# Tuning a minibinder against a mannose transporter subunit

The target is subunit IIB of a mannose-specific phosphotransferase system (PTS) transporter from Bacillota, or possibly one domain of it.

Target sequence: MIILTRVDHRLLHGQVAFSWTQAIGADCILIANDDVPKNEIRKTTIKLAKPQGVKLVIKSIQDSISALQSGVTDKYKLFIVVESIKDAYALAKACPEIKHINLGGIKAKEGTRSLGKAVNVLREEEELLKQLLAEQVEVEIRQVPADKKVAAKEVL

The site comprises target residues G14, Q15, E40, I41, R42, T44, T45, I46, L48 and A49 in helices, and H9, R10, H13, N39 and K107 in loops.

Starting binder, 64 residues: SKLVDEIYNTTKYMLEKDVKENSEKFIKAFFRRAIKAYLKYEGKKASEKEIQEMVEELYSKFTN

Predicted structure:
Amino acid sequence: MIILTRVDHRLLHGQVAFSWTQAIGADCILIANDDVPKNEIRKTTIKLAKPQGVKLVIKSIQDSISALQSGVTDKYKLFIVVESIKDAYALAKACPEIKHINLGGIKAKEGTRSLGKAVNVLREEEELLKQLLAEQVEVEIRQVPADKKVAAKEVL
Amino acid sequence: SKLVDEIYNTTKYMLEKDVKENSEKFIKAFFRRAIKAYLKYEGKKASEKEIQEMVEELYSKFTN
Repeated sequence: MIILTRVDHRLLHGQVAFSWTQAIGADCILIANDDVPKNEIRKTTIKLAKPQGVKLVIKSIQDSISALQSGVTDKYKLFIVVESIKDAYALAKACPEIKHINLGGIKAKEGTRSLGKAVNVLREEEELLKQLLAEQVEVEIRQVPADKKVAAKEVL
Repeated sequence: SKLVDEIYNTTKYMLEKDVKENSEKFIKAFFRRAIKAYLKYEGKKASEKEIQEMVEELYSKFTN
């Protein structure tokens, strides 16, 4: 069962690995990313950040979609982490069971607008979020579970 | 070194906040484990002295 999908440009790091995994009761983390499966330095860094007692799975976006659609992940309390809104959108469009997206960290760059302390989005990313909201997907902004939840529909 | 440069450039965006928020001792212990894992992946060996030098170089890159 998919508990949460988080967008974080740093993927898995100390705060995300510990606080979110415990807060949502996840027993499996899926890192869905097209680079990490073939990038040993990033993969090793992520593996070293893994919480004790939690399964970590690293797959490309397409392999992640295939795994989610096949039902092999249904037995887990699954925490999905992606690097970008585009990747979260691709998963959510292919996997209707994705009902809750947390925007945790998206780096500022030219053309971005701030939606919160650590969340900076391009206009085209705003449109993807609006489509997700129209499909009844909850989209919210928090860095850590204890932060006050800000609904994305209130700041878009 | 070339390995340290590659690790830094690949992981900077992932780790820069963690380096700022944690003690030097904690971060260097993490870097030591990471460097050992990367060396093993490449089939390379290094002395403990060489590994410590890489840890110090990497930490310096994150902290200037």

Every structure and outcome here comes from a computational prediction of the interface, not from measurement. Each candidate mutates the parent sequence, meaning the best binder so far, and replaces it only by outperforming it.

## T to Y at position 11, Y to D at position 13

Q: What do these two mutations in the binder's first helix do?

A: They are predicted to impair binding. Neither parent nor candidate is placed reliably on the target, so contacts cannot explain why.

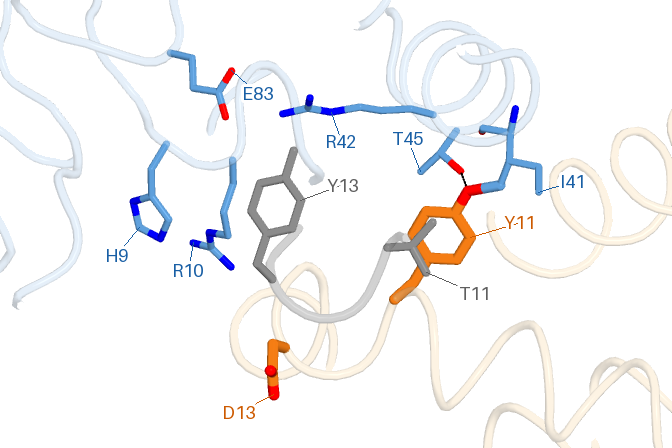
Binder Y11 and D13 near target H9, R10, I41, R42, T45 and E83, with old side chains gray, new ones orange and target residues blue. Only one of the repeated predictions is pictured each time, with dashes for its possible hydrogen bonds; the text counts only contacts that most of the models share.

## E to A at position 6, L to H at position 15

Q: What about removing an acid and trading leucine for histidine?

A: This candidate is predicted to bind more weakly. Its placement is also uncertain, leaving the cause open.

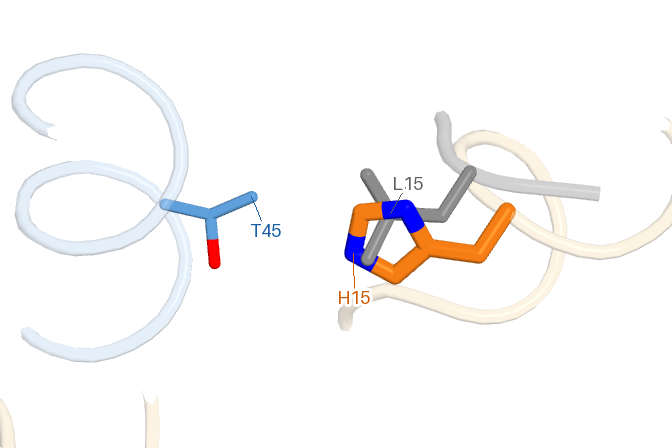
L to H at position 15, beside target T45.

## K to H at position 17

Q: How does a mostly neutral ring compare with lysine?

A: Weaker binding is predicted, again without a dependable structure to interpret.

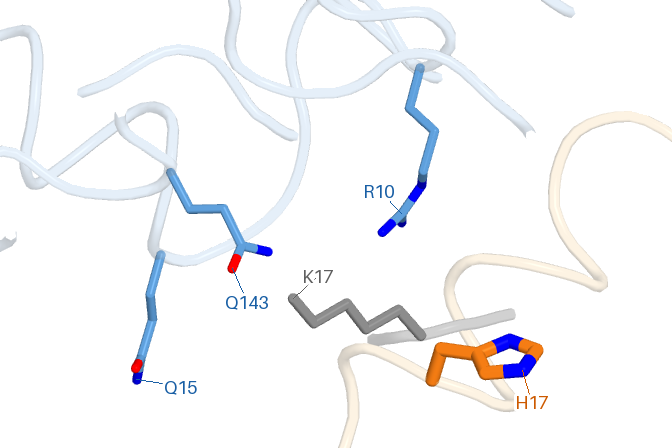
K to H at position 17, with target R10, Q15 and Q143.

## Y to L at position 38

Q: What happens when leucine replaces tyrosine in the binder's second helix?

A: The candidate is predicted to bind far more tightly and becomes the parent sequence. The binder now has a well-defined placement, with L38 against target E40, I41 and T44. A compact hydrophobic side chain probably fits this patch better than a large ring.

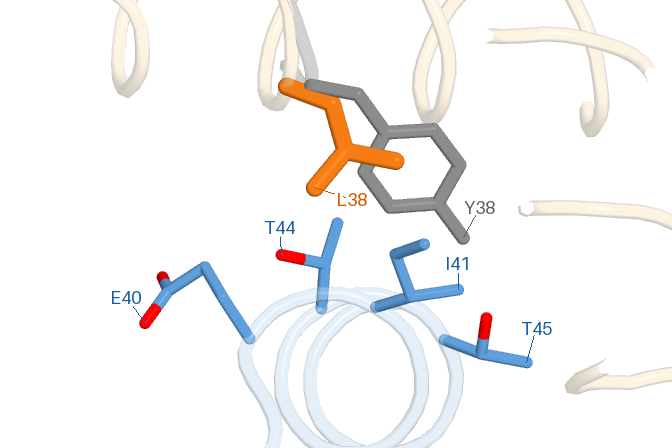
Y to L at position 38, with target E40, I41, T44 and T45.

## M to Q at position 14, K to R at position 17

Q: How does the first helix take an amide and a different positive group?

A: Binding is predicted to be much weaker. In the parent, M14 rests against target R10, T45 and I46, while K17 lies near the like-charged R10. The candidate has no reliable placement. Lost hydrophobic packing is a plausible cause, though either mutation could contribute.

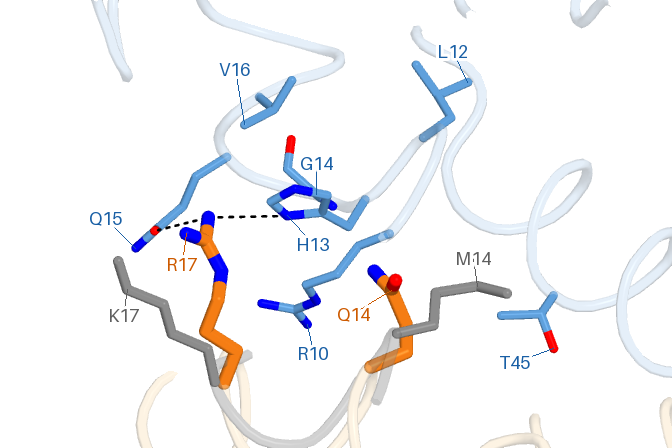
Binder Q14 and R17, with target R10, H13, G14, Q15 and T45.

## L to R at position 15, A to S at position 37

Q: What if two nonpolar residues turn polar?

A: The pair is predicted to impair binding severely. The parent's L15 leans on target T45, and its A37 grazes target T44. The candidate's placement is uncertain, perhaps because arginine cannot supply leucine's packing.

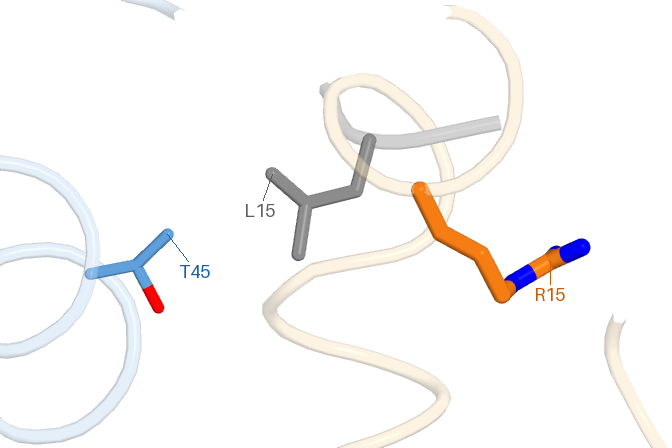
L to R at position 15, overlaid on the parent's pose beside target T45.

## D to N at position 18

Q: What follows from keeping the shape but removing the charge?

A: The binder is predicted to bind far more weakly. Its D18 hydrogen-bonds to the backbone of target G14, whereas N18 leaves the complex poorly defined. A charged carboxylate is a stronger acceptor than an amide, which may matter here.

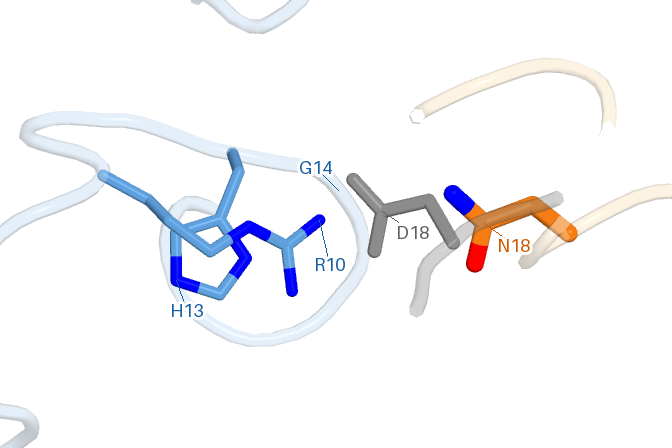
D to N at position 18, with target R10, H13 and G14.

## Y to D at position 13, K to D at position 17

Q: What do two more aspartates on the first helix do?

A: They are predicted to improve binding, and both are carried forward. Binder Y13 touches and hydrogen-bonds to target K107; D13 forms a salt bridge there instead, joined by binder E16. D17 turns a like-charge encounter with target R10 into another salt bridge. Matching charges seems to outweigh binder T11's lost packing against target T45. D13 also appears in the unsuccessful first candidate, so context probably matters.

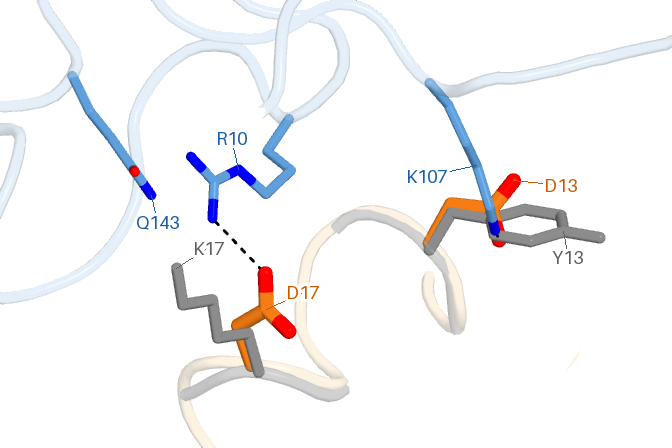
Binder D13 and D17, with target R10, K107 and Q143.

## I to L at position 7, E to L at position 16

Q: How does leucine fare at both positions?

A: Much weaker binding is predicted. The parent's I7 meets target I41, and its E16 pairs with target K107. The candidate cannot be placed confidently. Leucine cannot form that salt bridge and branches differently from isoleucine, so either change may be responsible.

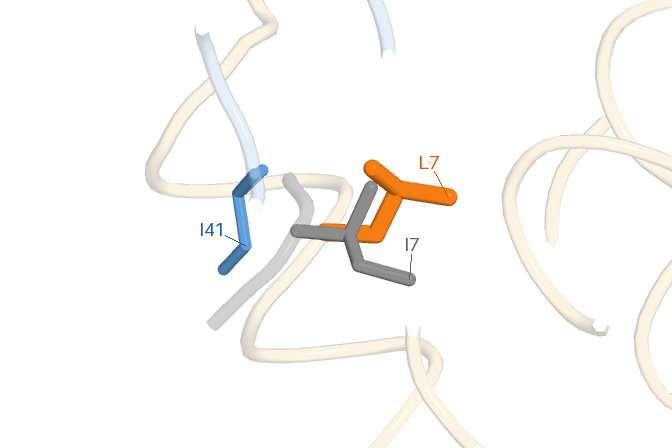
I to L at position 7, beside target I41.

## E to R at position 6, A to L at position 34

Q: What comes of reversing a charge and enlarging an alanine?

A: This candidate is predicted to bind much more tightly, making it the parent sequence. Binder A34 only brushes target T44 and L48, whereas L34 settles against both and target T45. Position 6 skims target I41 either way. The contacts suggest better filling at 34, although this candidate alone cannot separate the mutations.

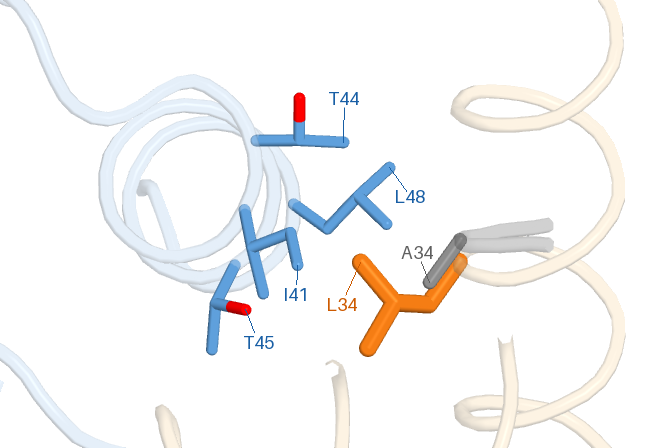
A to L at position 34, with target I41, T44, T45 and L48.

## M to Y at position 14, Y to R at position 41

Q: What if the first helix gains a ring and the second trades one for arginine?

A: The mutations are predicted to impair binding. Binder M14 contacts target R42, T45 and I46; Y14 keeps only R42, adding a hydrogen bond. Binder R41 adds a salt bridge to target E40, which Y41 simply lies against. Binder D18 and E21 gain bridges to target R10, but binder D13 and D17 lose theirs, and binder T10 leaves target R42. The new polar contacts apparently fail to repay the losses.

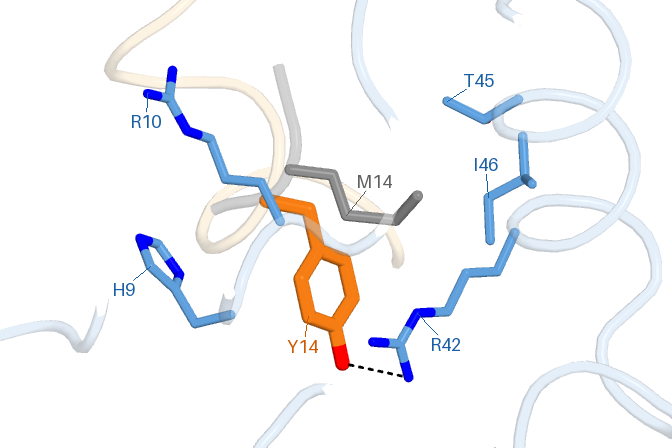
M to Y at position 14, with target H9, R10, R42, T45 and I46.

## A to P at position 37, Y to T at position 41

Q: How does the second helix respond to proline and threonine?

A: The result is predicted to bind more weakly. Binder P37 grazes target T44 as alanine does, but T41 hardly reaches target E40, and binder L38 loses target T44. Helix distortion by proline or the missing ring could explain this.

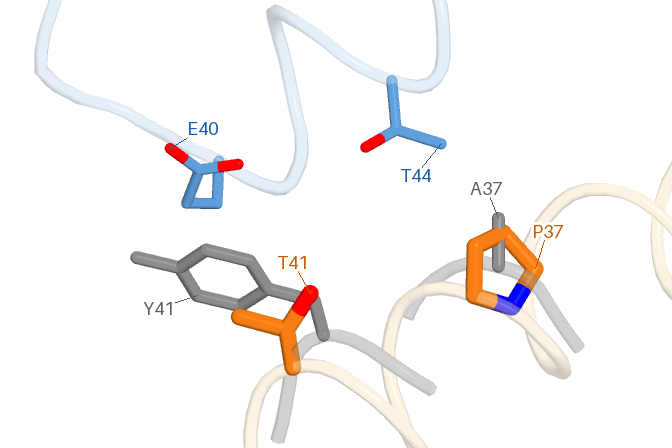
Binder P37 and T41, with target E40 and T44.

## L to E at position 38

Q: What does an acid do in place of this leucine?

A: It is predicted to impair binding. Binder E38 still touches target I41 and hydrogen-bonds to target T44, but brings negative charge near target E40, where leucine simply packs. Target T45 also exchanges binder L34 for T11. Repulsion probably offsets the new bond.

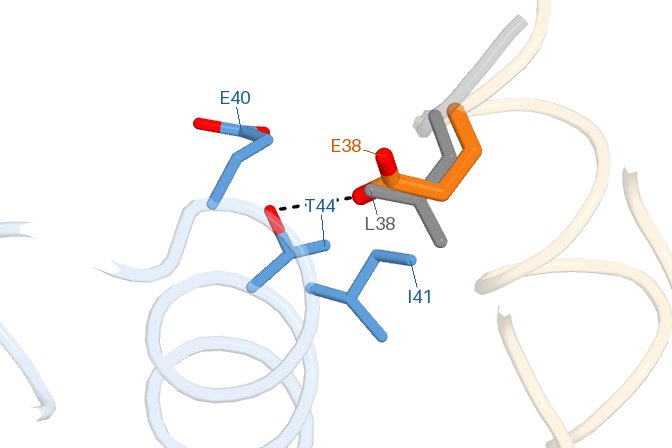
L to E at position 38, with target E40, I41 and T44.

## R to K at position 33, L to F at position 38

Q: What about swaps that preserve charge and hydrophobicity?

A: Far weaker binding is predicted. Binder K33 retains arginine's contact with target L48, while F38 keeps target E40 and I41 but loses T44. As with the original tyrosine, a ring may fit poorly at 38.

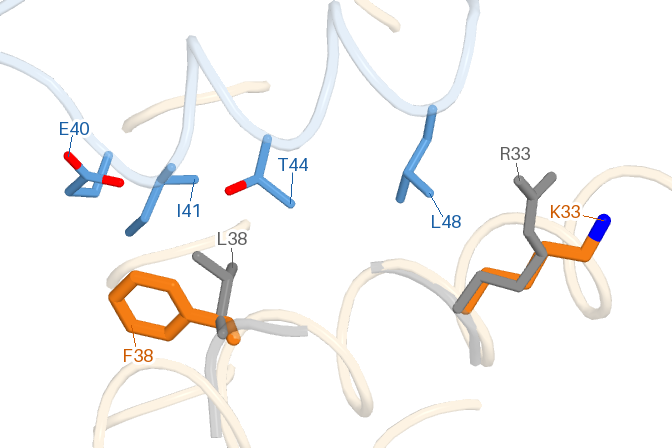
Binder K33 and F38, with target E40, I41, T44 and L48.

## F to W at position 30, L to G at position 34

Q: What if one side chain grows while its neighbor on the helix disappears?

A: The combination is predicted to impair binding greatly. Binder F30 covers target T45 and L48, but W30 reaches only L48, and G34 scarcely meets target T44 and L48. Binder M14 also loses target R42, and binder D18 loses target H13. Glycine may leave a gap and loosen the helix, though tryptophan could share the blame.

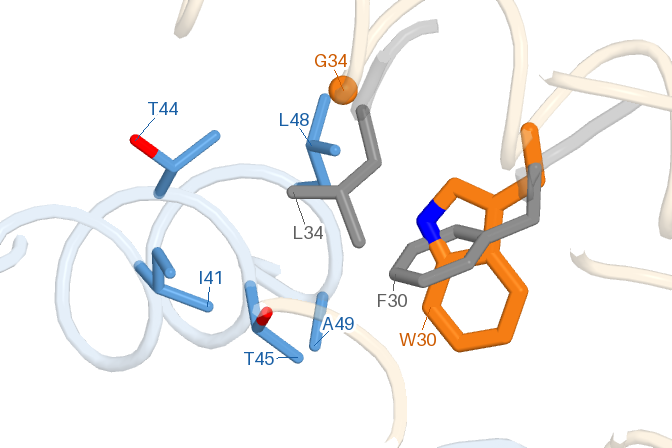
Binder W30 and G34, with target I41, T44, T45, L48 and A49.

## D to E at position 18, K to E at position 49

Q: What do a longer acid and a third-helix charge reversal do?

A: Predicted binding is about the same, so the parent sequence stays. Binder E18 preserves aspartate's hydrogen bond and packing with target H13 and bonds to the backbone of target G14, while binder L34 loses target T45. Position 49 makes no lasting contact. Either acid seems acceptable at 18.

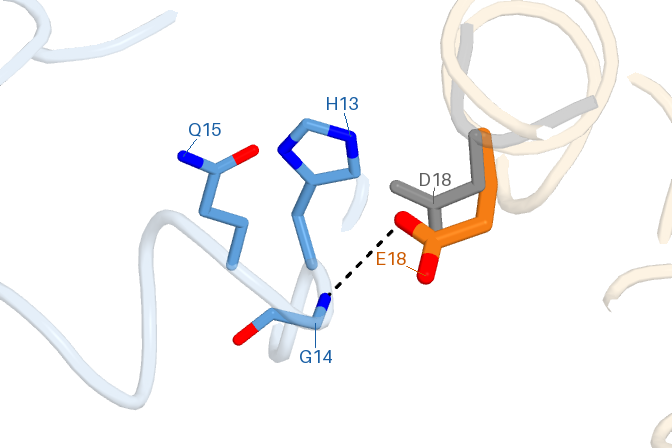
D to E at position 18, with target H13, G14 and Q15.

## T to E at position 10, R to K at position 33

Q: How does lysine at 33 fare alongside a new glutamate?

A: Binding is predicted to hold steady, and neither mutation is kept. Binder T10 touches target I41 and R42; E10 keeps I41 and hydrogen-bonds to target N39, but approaches the like-charged target D35. These effects may cancel. Binder T11 gains packing with target T45, and K33 holds target L48. Its apparent harmlessness points to F38 in the earlier pairing.

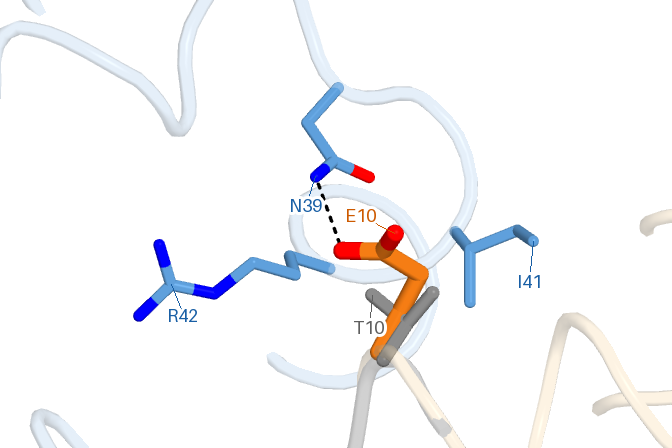
T to E at position 10, with target N39, I41 and R42.

## R to E at position 6, K to S at position 45

Q: What if the original glutamate returns and a binder loop loses a lysine?

A: Little change in binding is predicted, and the parent sequence remains. Binder E6 rests on target I41, which R6 only skims, and binder position 45 has no consistent partner. This suggests that L34 supplies the gain it earlier shared with R6.

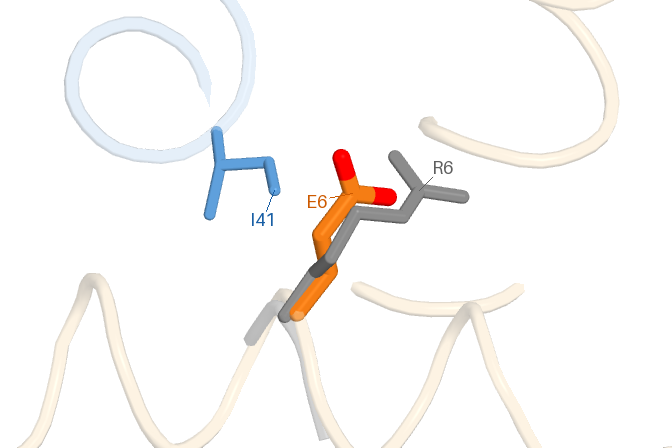
R to E at position 6, beside target I41.

## T to H at position 11

Q: What does histidine do in place of this small residue?

A: It is predicted to impair binding sharply. Binder T11 lightly touches target I41 and T45, whereas H11 presses on target R42 and T45 and hydrogen-bonds to the latter. Binder D18 gains a salt bridge to target R10, but binder M14 loses target T45 and I46, and binder L15 also loses T45. The ring seems to displace its hydrophobic neighbors.

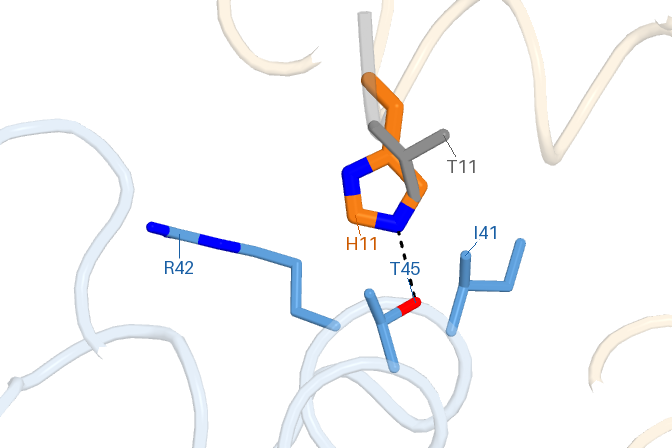
T to H at position 11, with target I41, R42 and T45.

## What this target wants from a binder

The best design carries R6, D13, D17, L34 and L38. It has a confidently modelled interface and is predicted to bind far more tightly than the start.

Final sequence: SKLVDRIYNTTKDMLEDDVKENSEKFIKAFFRRLIKALLKYEGKKASEKEIQEMVEELYSKFTN

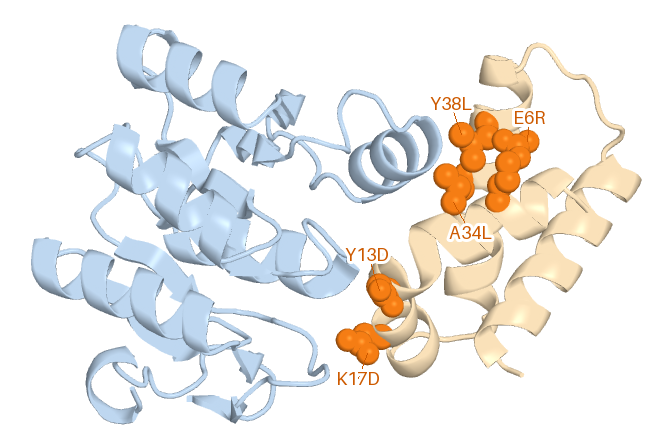
The final complex, with the target pale blue, the binder pale orange and side chains that differ from the start as orange spheres.

The predictions favor hydrophobic packing along the target helix from E40 to L48, especially leucines at binder positions 34 and 38. Binder I7, T10, M14, L15, F30, R33 and Y41 complete that surface. They also favor an acidic stretch on the binder: D13 and E16 facing target K107, D17 facing target R10, and either acid at 18 beside target H13.

Binder positions 6, 10, 33, 45 and 49 appear to tolerate the swaps tried. The predictions disfavor rings or an acid at 38, bulk at 11 and a neutral amide at 18. Less certainly, because the mutations come in pairs, they argue against polar replacements at 14 and 15, and against glycine or proline within the second helix.